Designing a minibinder against S-ribosylhomocysteine lyase

A loop tyrosine stands out at this site on Clostridium botulinum S-ribosylhomocysteine lyase, where it shares the surface with the hydrophobic start of the chain and an acidic stretch of strand and loop.

Target sequence: MINLEKAGWNCEDVGNIDHRNVKAPYIRMINYNEGENGDVVFSYDLRLTQPNSRYMDTKVLHSLEHFMLVGFQKYFDKKFVSVSPMGCQTGFYLIIINEYNFEIISEKFKKVLEEILEADSVPLSTEITCGQANHHTLKEVKELVGEILKEEKNWKNVM

Starting minibinder, 73 residues: SRAVRVLEALFEAYDAAEDDPAVSAAQLDAMRMRIVGEVYDFYDDGELTDGAKDFLIDVLKDLYGVPEEVFEQ

Structure prediction before any mutation:
């Protein structure tokens, strides 16, 4: 149903990739699944650190997850399903309903990152709202976000 | 579902026709308008959700160049 190149994706970057051949940071479509009544669930690879070279410390990963939960919920609203850290600690899986366009994903990702730079605290970081309330960092997250934003022109270039 | 498979086939046929130098602009327009018609027909028959219809309308506007006026009533 979706012409990937019209939607702004390089077809060679969709699906399985060789992690030795990529250059982080990037935004990549992993796959999509069509429901019986035409809704489409999209899975995106938000790769933030270089695979097999650098991984996020667990405080960085955790705080960034909280920022992305709040930010993507705001900008995607009812289309937002989830954002989850990768086990390898190099990026996040973003799950969205009915949003295919690279420019739209990229624009909203940028807005989320820019809001992080302006934040005074990590959201949802109390013992009521978080399973490890003391396992957060703001300064190191902002440092990483700054690096990612500097590379905005290259987010489409997976290889 | 049948609705998803039919729509997928129609988009694929358009993409192929767009690259064919023998296909005129008028023929491409007719193909796009057929897809628009099928989206509304499947939606009216309950085979597409509101979200799926809106998604397909956005695809037709943003990726296939169907003028916004087509979707206004």
């Amino acid at each position: 149903m979706i012409n990937l190149e019209k939607a702004g994706w390089n077809c060679e970057d969709v699906g399985n990739i060789d992690h030795r051949n990529v250059k982080a940071p990037y935004i990549r479509m992993i796959n999509y699944n069509e429901g019986e009544n035409g809704d489409v669930v999209f899975s995106y690879d938000l790769r933030l650190t270089q695979p097999n070279s650098r991984y996020m410390d667990t405080k960085v990963l955790h705080s960034l997850e909280h920022f992305m939960l709040v930010g993507f919920q705001k900008y995607f609203d009812k289309k937002f399903v989830s954002v989850s850290p990768m086990g390898c600690q190099t990026g996040f899986y973003l799950i969205i309903i009915n949003e295919y366009n690279f420019e739209i994903i990229s624009e909203k990702f940028k807005k989320v990152l820019e809001e992080i730079l302006e934040a005074d605290s990590v959201p949802l970081s109390t013992e009521i709202t978080c399973g490890q309330a003391n396992h957060h960092t703001l300064k190191e997250v902002k440092e990483l976000v700054g690096e990612i934003l500097k590379e905005e022109k290259n987010w489409k270039n997976v290889m | 579902s049948r609705a998803v498979r039919v729509l997928e086939a129609l988009f694929e046929a358009y993409d192929a026709a767009e690259d064919d130098p023998a296909v005129s602009a008028a023929q491409l327009d007719a193909m796009r308008m057929r897809i628009v018609g099928e989206v509304y027909d499947f939606y009216d028959d309950g085979e597409l959700t509101d979200g799926a219809k809106d998604f397909l309308i956005d695809v037709l506007k943003d990726l296939y160049g169907v003028p916004e006026e087509v979707f206004e009533q």

In the starting model, the binder's first helix ran past target Glu34, Met1, Asn3 and Lys6. A binder loop met target Asn37 and Asp39, and the third helix reached from there across Tyr100 to Lys6 and Ala7. All structures and changes in binding described here are computational predictions, with no measurement behind them. Each round altered the current lead, meaning the best design up to that point.

Round 1 tried D15E+Y64H, which was predicted to bind far worse than the starting design. Binder Asp15 had hydrogen-bonded to target Asn3, and binder Tyr64 had rested against target Lys6. The variant could not be placed reliably. A longer acid may miss the hydrogen bond and a smaller ring may cover the lysine less well, but the two effects cannot be separated.

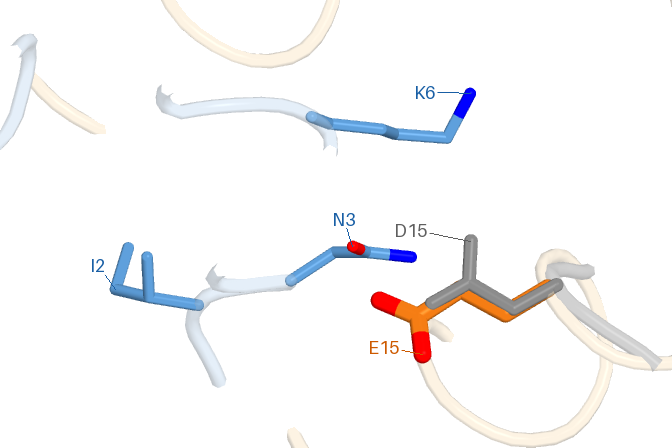
D15E overlaid on the earlier pose near target Ile2, Asn3 and Lys6, with the old side chain gray, the new one orange and target residues blue. These views use one predicted model apiece and draw its polar contacts as dashes; the text counts only contacts that most of the models share.

With L63K, in round 2, the modelled interface deteriorated sharply. The binder's leucine had nestled against target Lys6, Ala7 and Tyr100, and no dependable pose emerged for its replacement. Lysine probably brought charge into a largely nonpolar contact, right beside another positive side chain.

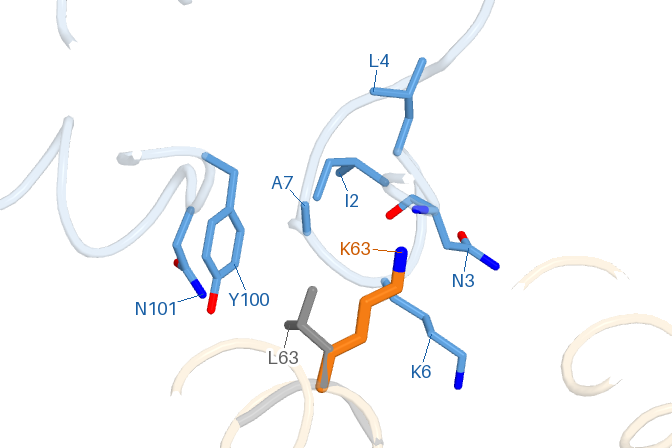
L63K overlaid on the earlier pose, with target residues including Lys6, Ala7 and Tyr100.

Round 3 introduced V59H and was predicted to destabilize the complex. Valine in the binder's third helix had leaned on target Tyr100. Histidine may be too bulky there, although the variant's placement was too uncertain to show a clash.

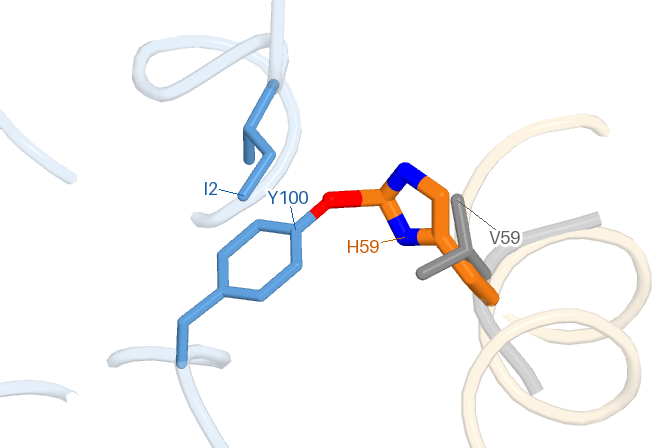
V59H beside target Ile2 and Tyr100.

G51Q, in round 4, was expected to give a weaker binder. The backbone of binder Gly51 had hydrogen-bonded to target Asn98, whereas glutamine only grazed Asn98 and Asp39. Binder Thr49 also lost its packing against target Asp39, suggesting that an added side chain hinders the close approach of the third helix.

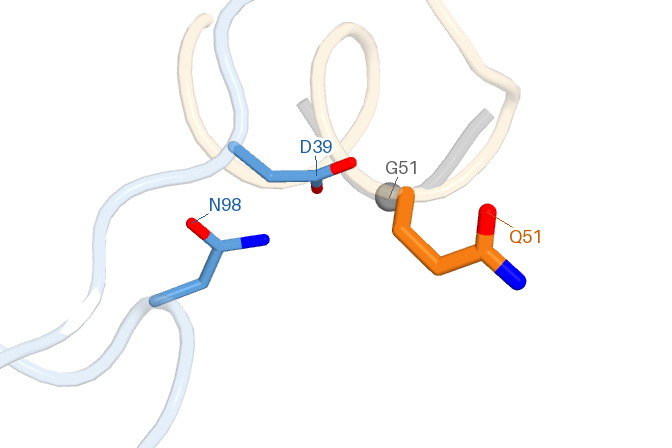
G51Q with target Asp39 and Asn98.

Round 5 made the substitution E8K, and the design was predicted to bind better. Glu8, in the binder's first helix, had touched target Met1 while lying near the like charge of target Glu34. Lysine kept the methionine contact, lay against Glu34 and formed a salt bridge with it, so the likely explanation is repulsion turned into attraction. Binder Ser1 also gained a hydrogen bond from its backbone to target Glu36. This variant became the current lead.

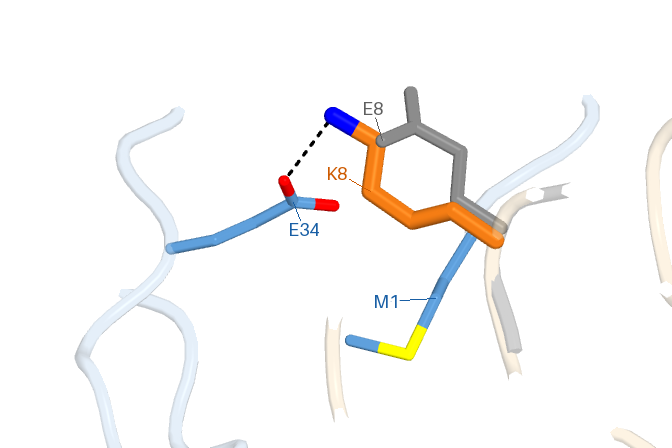
E8K with target Met1 and Glu34.

In round 6, T49S+A52N was predicted to destabilize the complex severely. Binder Thr49 had made a backbone-to-backbone hydrogen bond with target Asn37 and had both bonded to and packed against Asp39. Binder Ala52 had sat against target Gly38 and Asp39. No trustworthy pose remained. Serine lacks threonine's methyl group and asparagine needs more room than alanine, so either could be responsible.

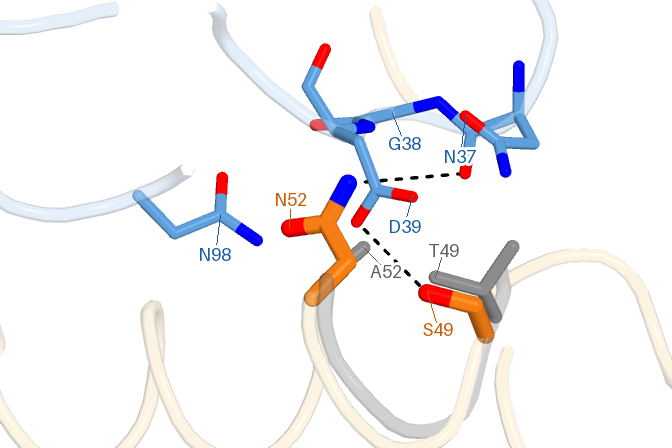
T49S+A52N among target Asn37, Gly38, Asp39 and Asn98.

D20N, in round 7, left predicted binding about the same. This binder loop position had no lasting contact with the target as either acid or amide, and the substitution was not kept.

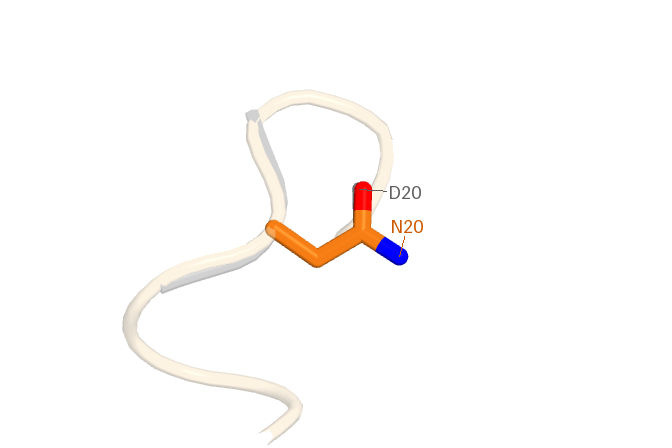
D20N, with no target residue near enough to draw.

Round 8 combined I35M+V59N, and the modelled interface improved greatly. Position 35, in the binder's second helix, had no persistent target contact before or after, and Asn59 only brushed target Tyr100, where valine had packed. Binder Leu7 gained contact with target Met1, while the backbones of binder Glu47 and Asp58 lost hydrogen bonds to target Asn37 and Tyr100, respectively. These contacts do not explain so large a gain, and neither substitution can be credited alone. Both joined E8K in the current lead.

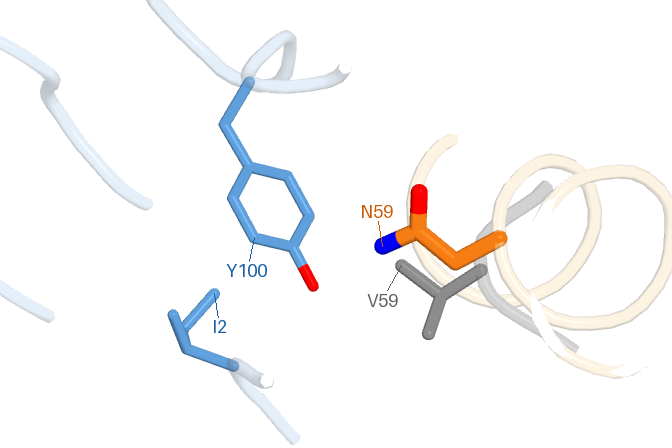
V59N beside target Ile2 and Tyr100.

L48S followed in round 9 and was expected to make a much weaker binder. The leucine, in a binder loop, had only skimmed target Asn37 and Gly38, and serine made no lasting contact. However, binder Thr49 lost its backbone hydrogen bond to target Asn37, and binder Ser1 its packing against target Glu36. Binder Leu63 gained a backbone hydrogen bond to target Lys6, evidently without making up the difference. Leu48 may serve mainly to hold its loop in shape.

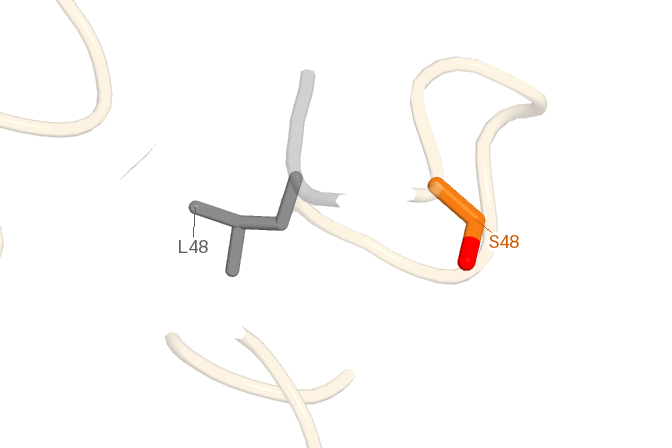
L48S, with the old binder overlaid on the new pose and no target residue close enough to draw.

Round 10 tested L7Q+D62E, which was predicted to bind worse. Glutamine at binder position 7 preserved the contact with target Met1, though with a more polar side chain. Binder Asp62 had lightly touched target Asn101 and Ile104, while the longer glutamate came near target Glu99. Charge repulsion, a poorer partner for the methionine, or both could account for the loss.

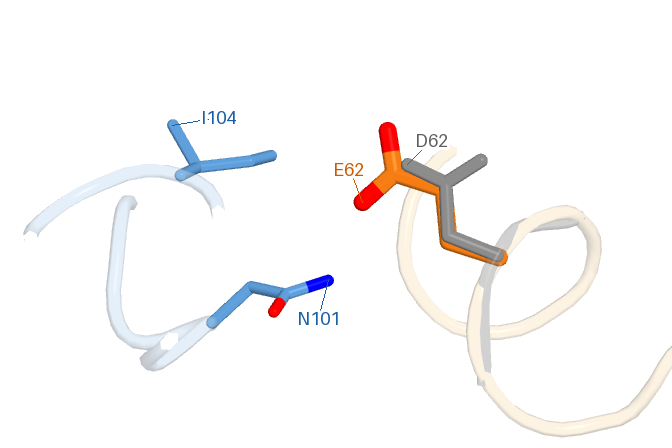
D62E with target Asn101 and Ile104.

With E18K+D58M, in round 11, the modelled interface deteriorated. Reversing the charge at binder position 18 removed its salt bridge to target Lys6. Binder Asp58 had grazed target Lys79, and methionine added only glancing contacts with Asn98 and Glu99. The missing salt bridge is a plausible cause, but it was not tested alone.

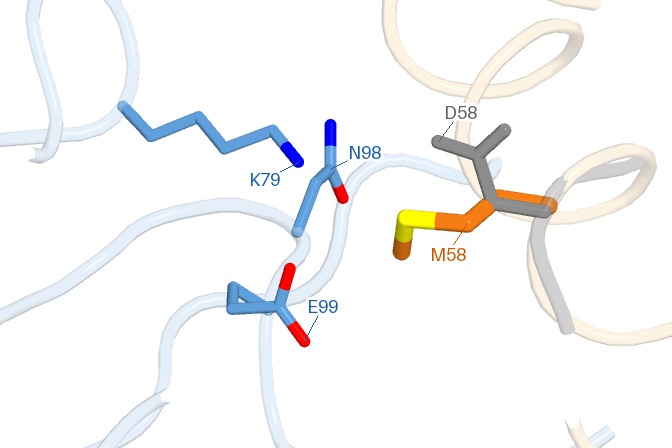
D58M near target Lys79, Asn98 and Glu99.

Round 12, F55R, was predicted to destabilize the complex. Binder Phe55 had gathered target Ile2, Val40, Phe42, Asn98 and Tyr100 around it. Arginine hydrogen-bonded to target Asn98 and the Gly38 backbone but gave up Ile2 and Phe42. Binder Asn59 gained packing and a hydrogen bond with target Tyr100, while binder Leu63 lost its packing against that ring, as did binder Ala52 against target Asp39. The new polar bonds apparently could not replace the hydrophobic fit.

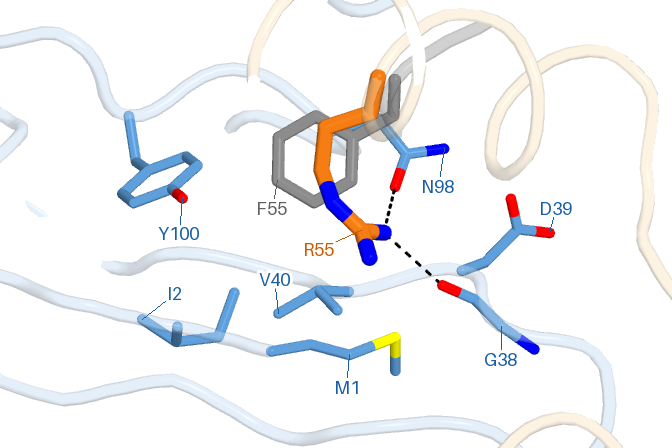
F55R amid target residues including Ile2, Gly38, Val40, Asn98 and Tyr100.

The K8R+L56F variant of round 13 was expected to be a weaker binder. Arginine kept the salt bridge to target Glu34 but lost lysine's packing against Glu34 and Met1. Phenylalanine at binder position 56 still met target Met1, as leucine had, but binder Leu7 no longer did. Either larger side chain may have disturbed the cluster around the methionine.

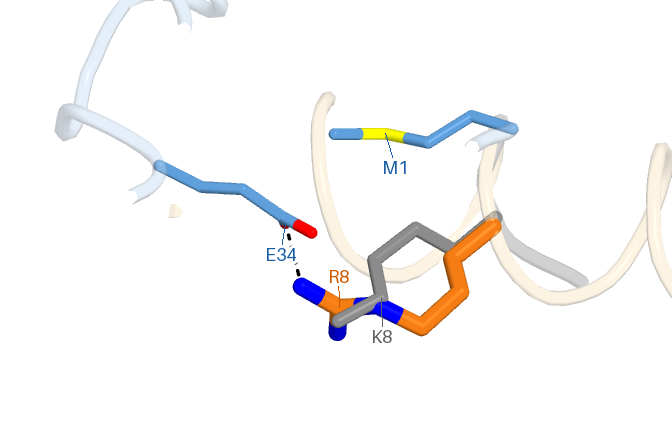
K8R with target Met1 and Glu34.

In round 14, T49Y was predicted to bind worse. Tyrosine retained the backbone hydrogen bond to target Asn37 and added packing and another hydrogen bond there, while binder Glu47 regained its backbone bond to the same residue. Threonine's grip on target Asp39 was gone, which suggests that engaging Asp39 is worth more than extra contact with Asn37.

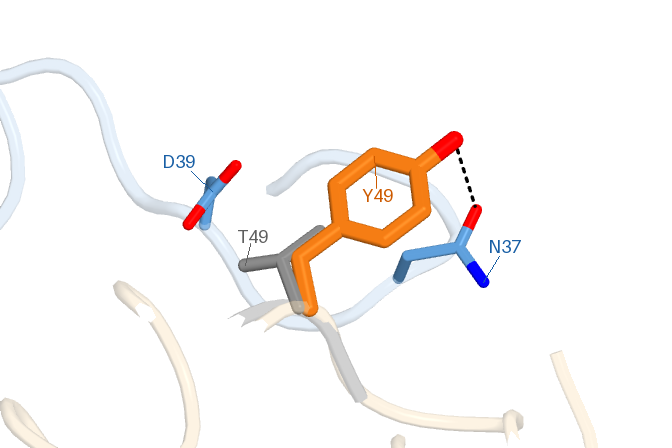
T49Y with target Asn37 and Asp39.

Round 15 brought L63P, and the modelled interface deteriorated drastically. The contacts with target Lys6, Ala7 and Tyr100 disappeared, and the binder shifted its position. Proline lacks both leucine's reach and a backbone amide hydrogen, so it may have distorted the third helix as well as removing the packing.

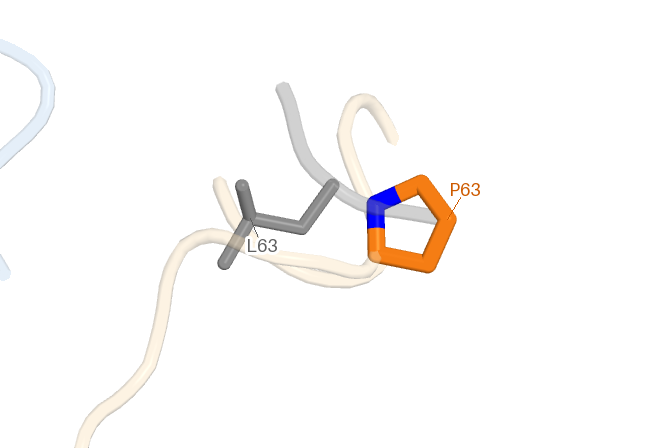
L63P, with the old binder overlaid on the new pose and no target residue within drawing range.

K8E+L63K, in round 16, was predicted to bind far worse. It removed the binder lysine that paired with target Glu34 and the leucine that lay against target Lys6, Ala7 and Tyr100, leaving no reliable pose. Each substitution presumably set like charges together, in keeping with the earlier single changes at these positions.

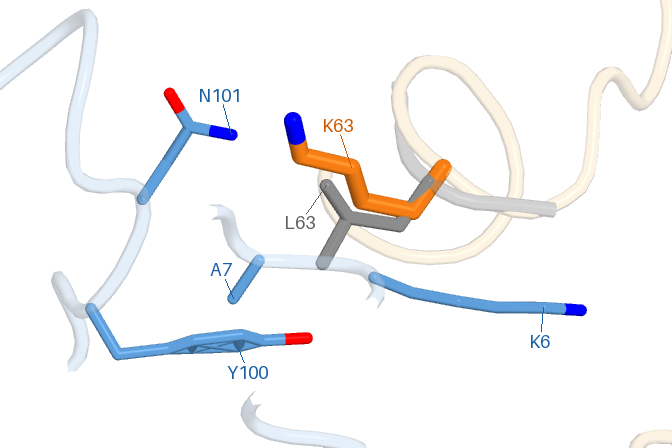
L63K with target Lys6, Ala7, Tyr100 and Asn101.

Round 17 tried Y64R, expected to give a much weaker binder. The binder's tyrosine had lain against target Lys6, and the arginine variant could not be positioned with certainty. An aromatic ring can accommodate both the hydrocarbon stem and the charge of a lysine, whereas arginine would probably repel it.

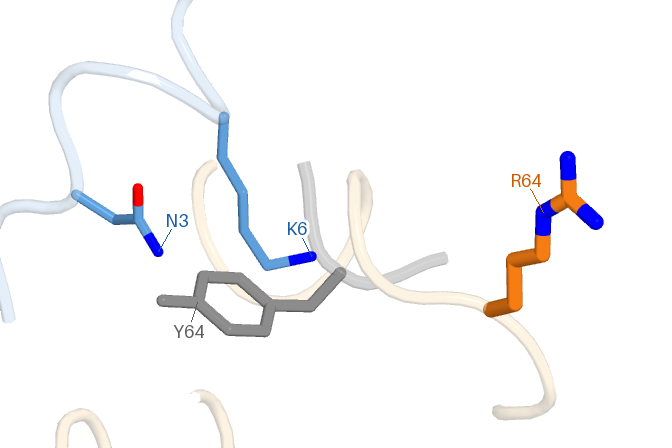
Y64R overlaid on the earlier pose near target Asn3 and Lys6.

After D45E, in round 18, predicted binding was essentially unchanged. Neither acid at this position in the binder's second helix engaged the target consistently, and the current lead was retained.

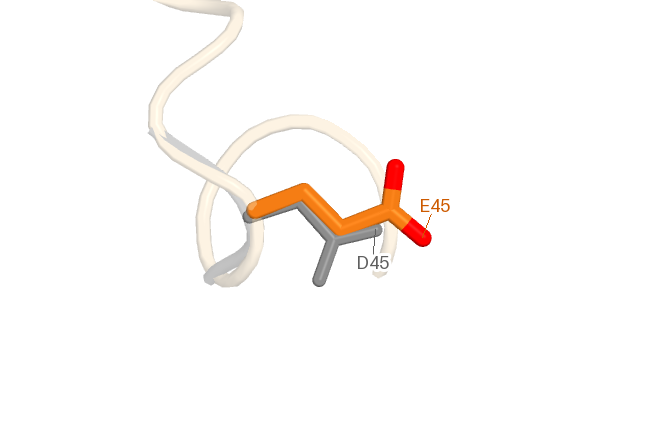
D45E, with no target residue close enough to show.

In round 19, A52H was predicted to destabilize the complex greatly. Histidine still touched target Gly38 but lost alanine's packing and backbone hydrogen bond with Asp39. Farther away, binder Ser1 lost packing and a hydrogen bond with target Glu36, and binder Leu7 left target Met1. Binder Thr49 gained packing with target Asn37, and binder Asp58 a salt bridge with target Lys79. Such scattered changes suggest that the ring was too large to let the binder seat as before.

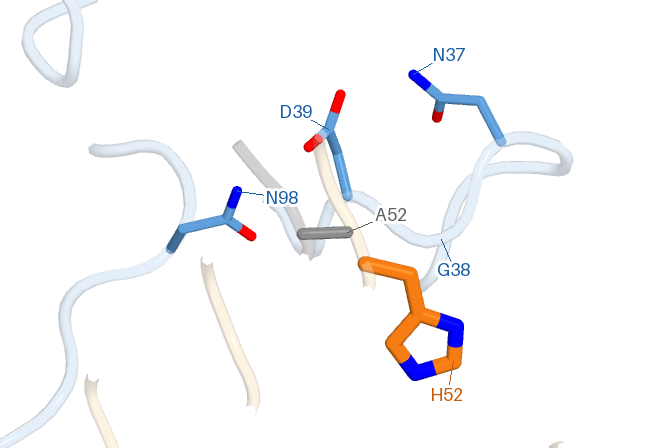
A52H among target Asn37, Gly38, Asp39 and Asn98.

The best design overall was the lead from round 8, carrying E8K+I35M+V59N, and it was predicted to bind far better than the starting design, with a confidently modelled interface.

Final sequence: SRAVRVLKALFEAYDAAEDDPAVSAAQLDAMRMRMVGEVYDFYDDGELTDGAKDFLIDNLKDLYGVPEEVFEQ

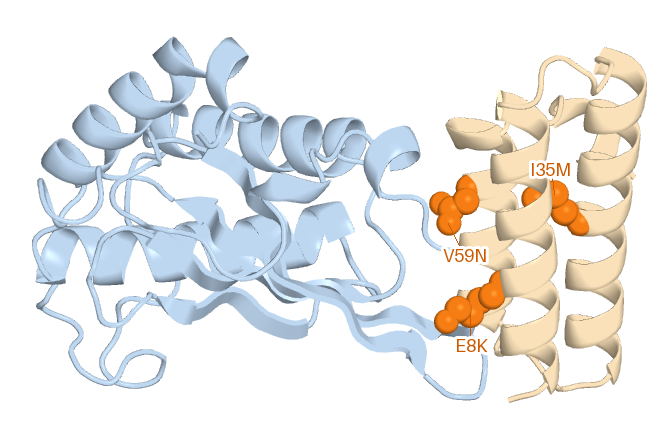
The whole final complex, with the target pale blue, the binder pale orange and the E8K+I35M+V59N side chains as orange spheres.

Against this target, the predictions favor a hydrophobic face on the binder's third helix: Phe55 among target Ile2, Val40, Phe42 and Tyr100, Leu63 against target Lys6, Ala7 and Tyr100, and Tyr64 alongside target Lys6. Binder Leu7, Phe11 and Leu56 supply nonpolar cover for target Met1. Around these contacts, the favored charges are complementary, with binder Lys8 facing target Glu34 and, less certainly, binder Glu18 facing target Lys6. Binder Asp15 adds a hydrogen bond to target Asn3.

Near target Gly38, Asp39 and Asn98, the models prefer the small binder residues Thr49, Gly51 and Ala52, which allow backbone hydrogen bonds, with Leu48 probably supporting the loop. Binder Met35 and Asn59 are favored as a pair, for reasons that remain unclear. The predictions argue against bulk at binder positions 49, 51 and 52, histidine at 59, an acid at 8, proline at 63, and positive charge at 55, 63 or 64.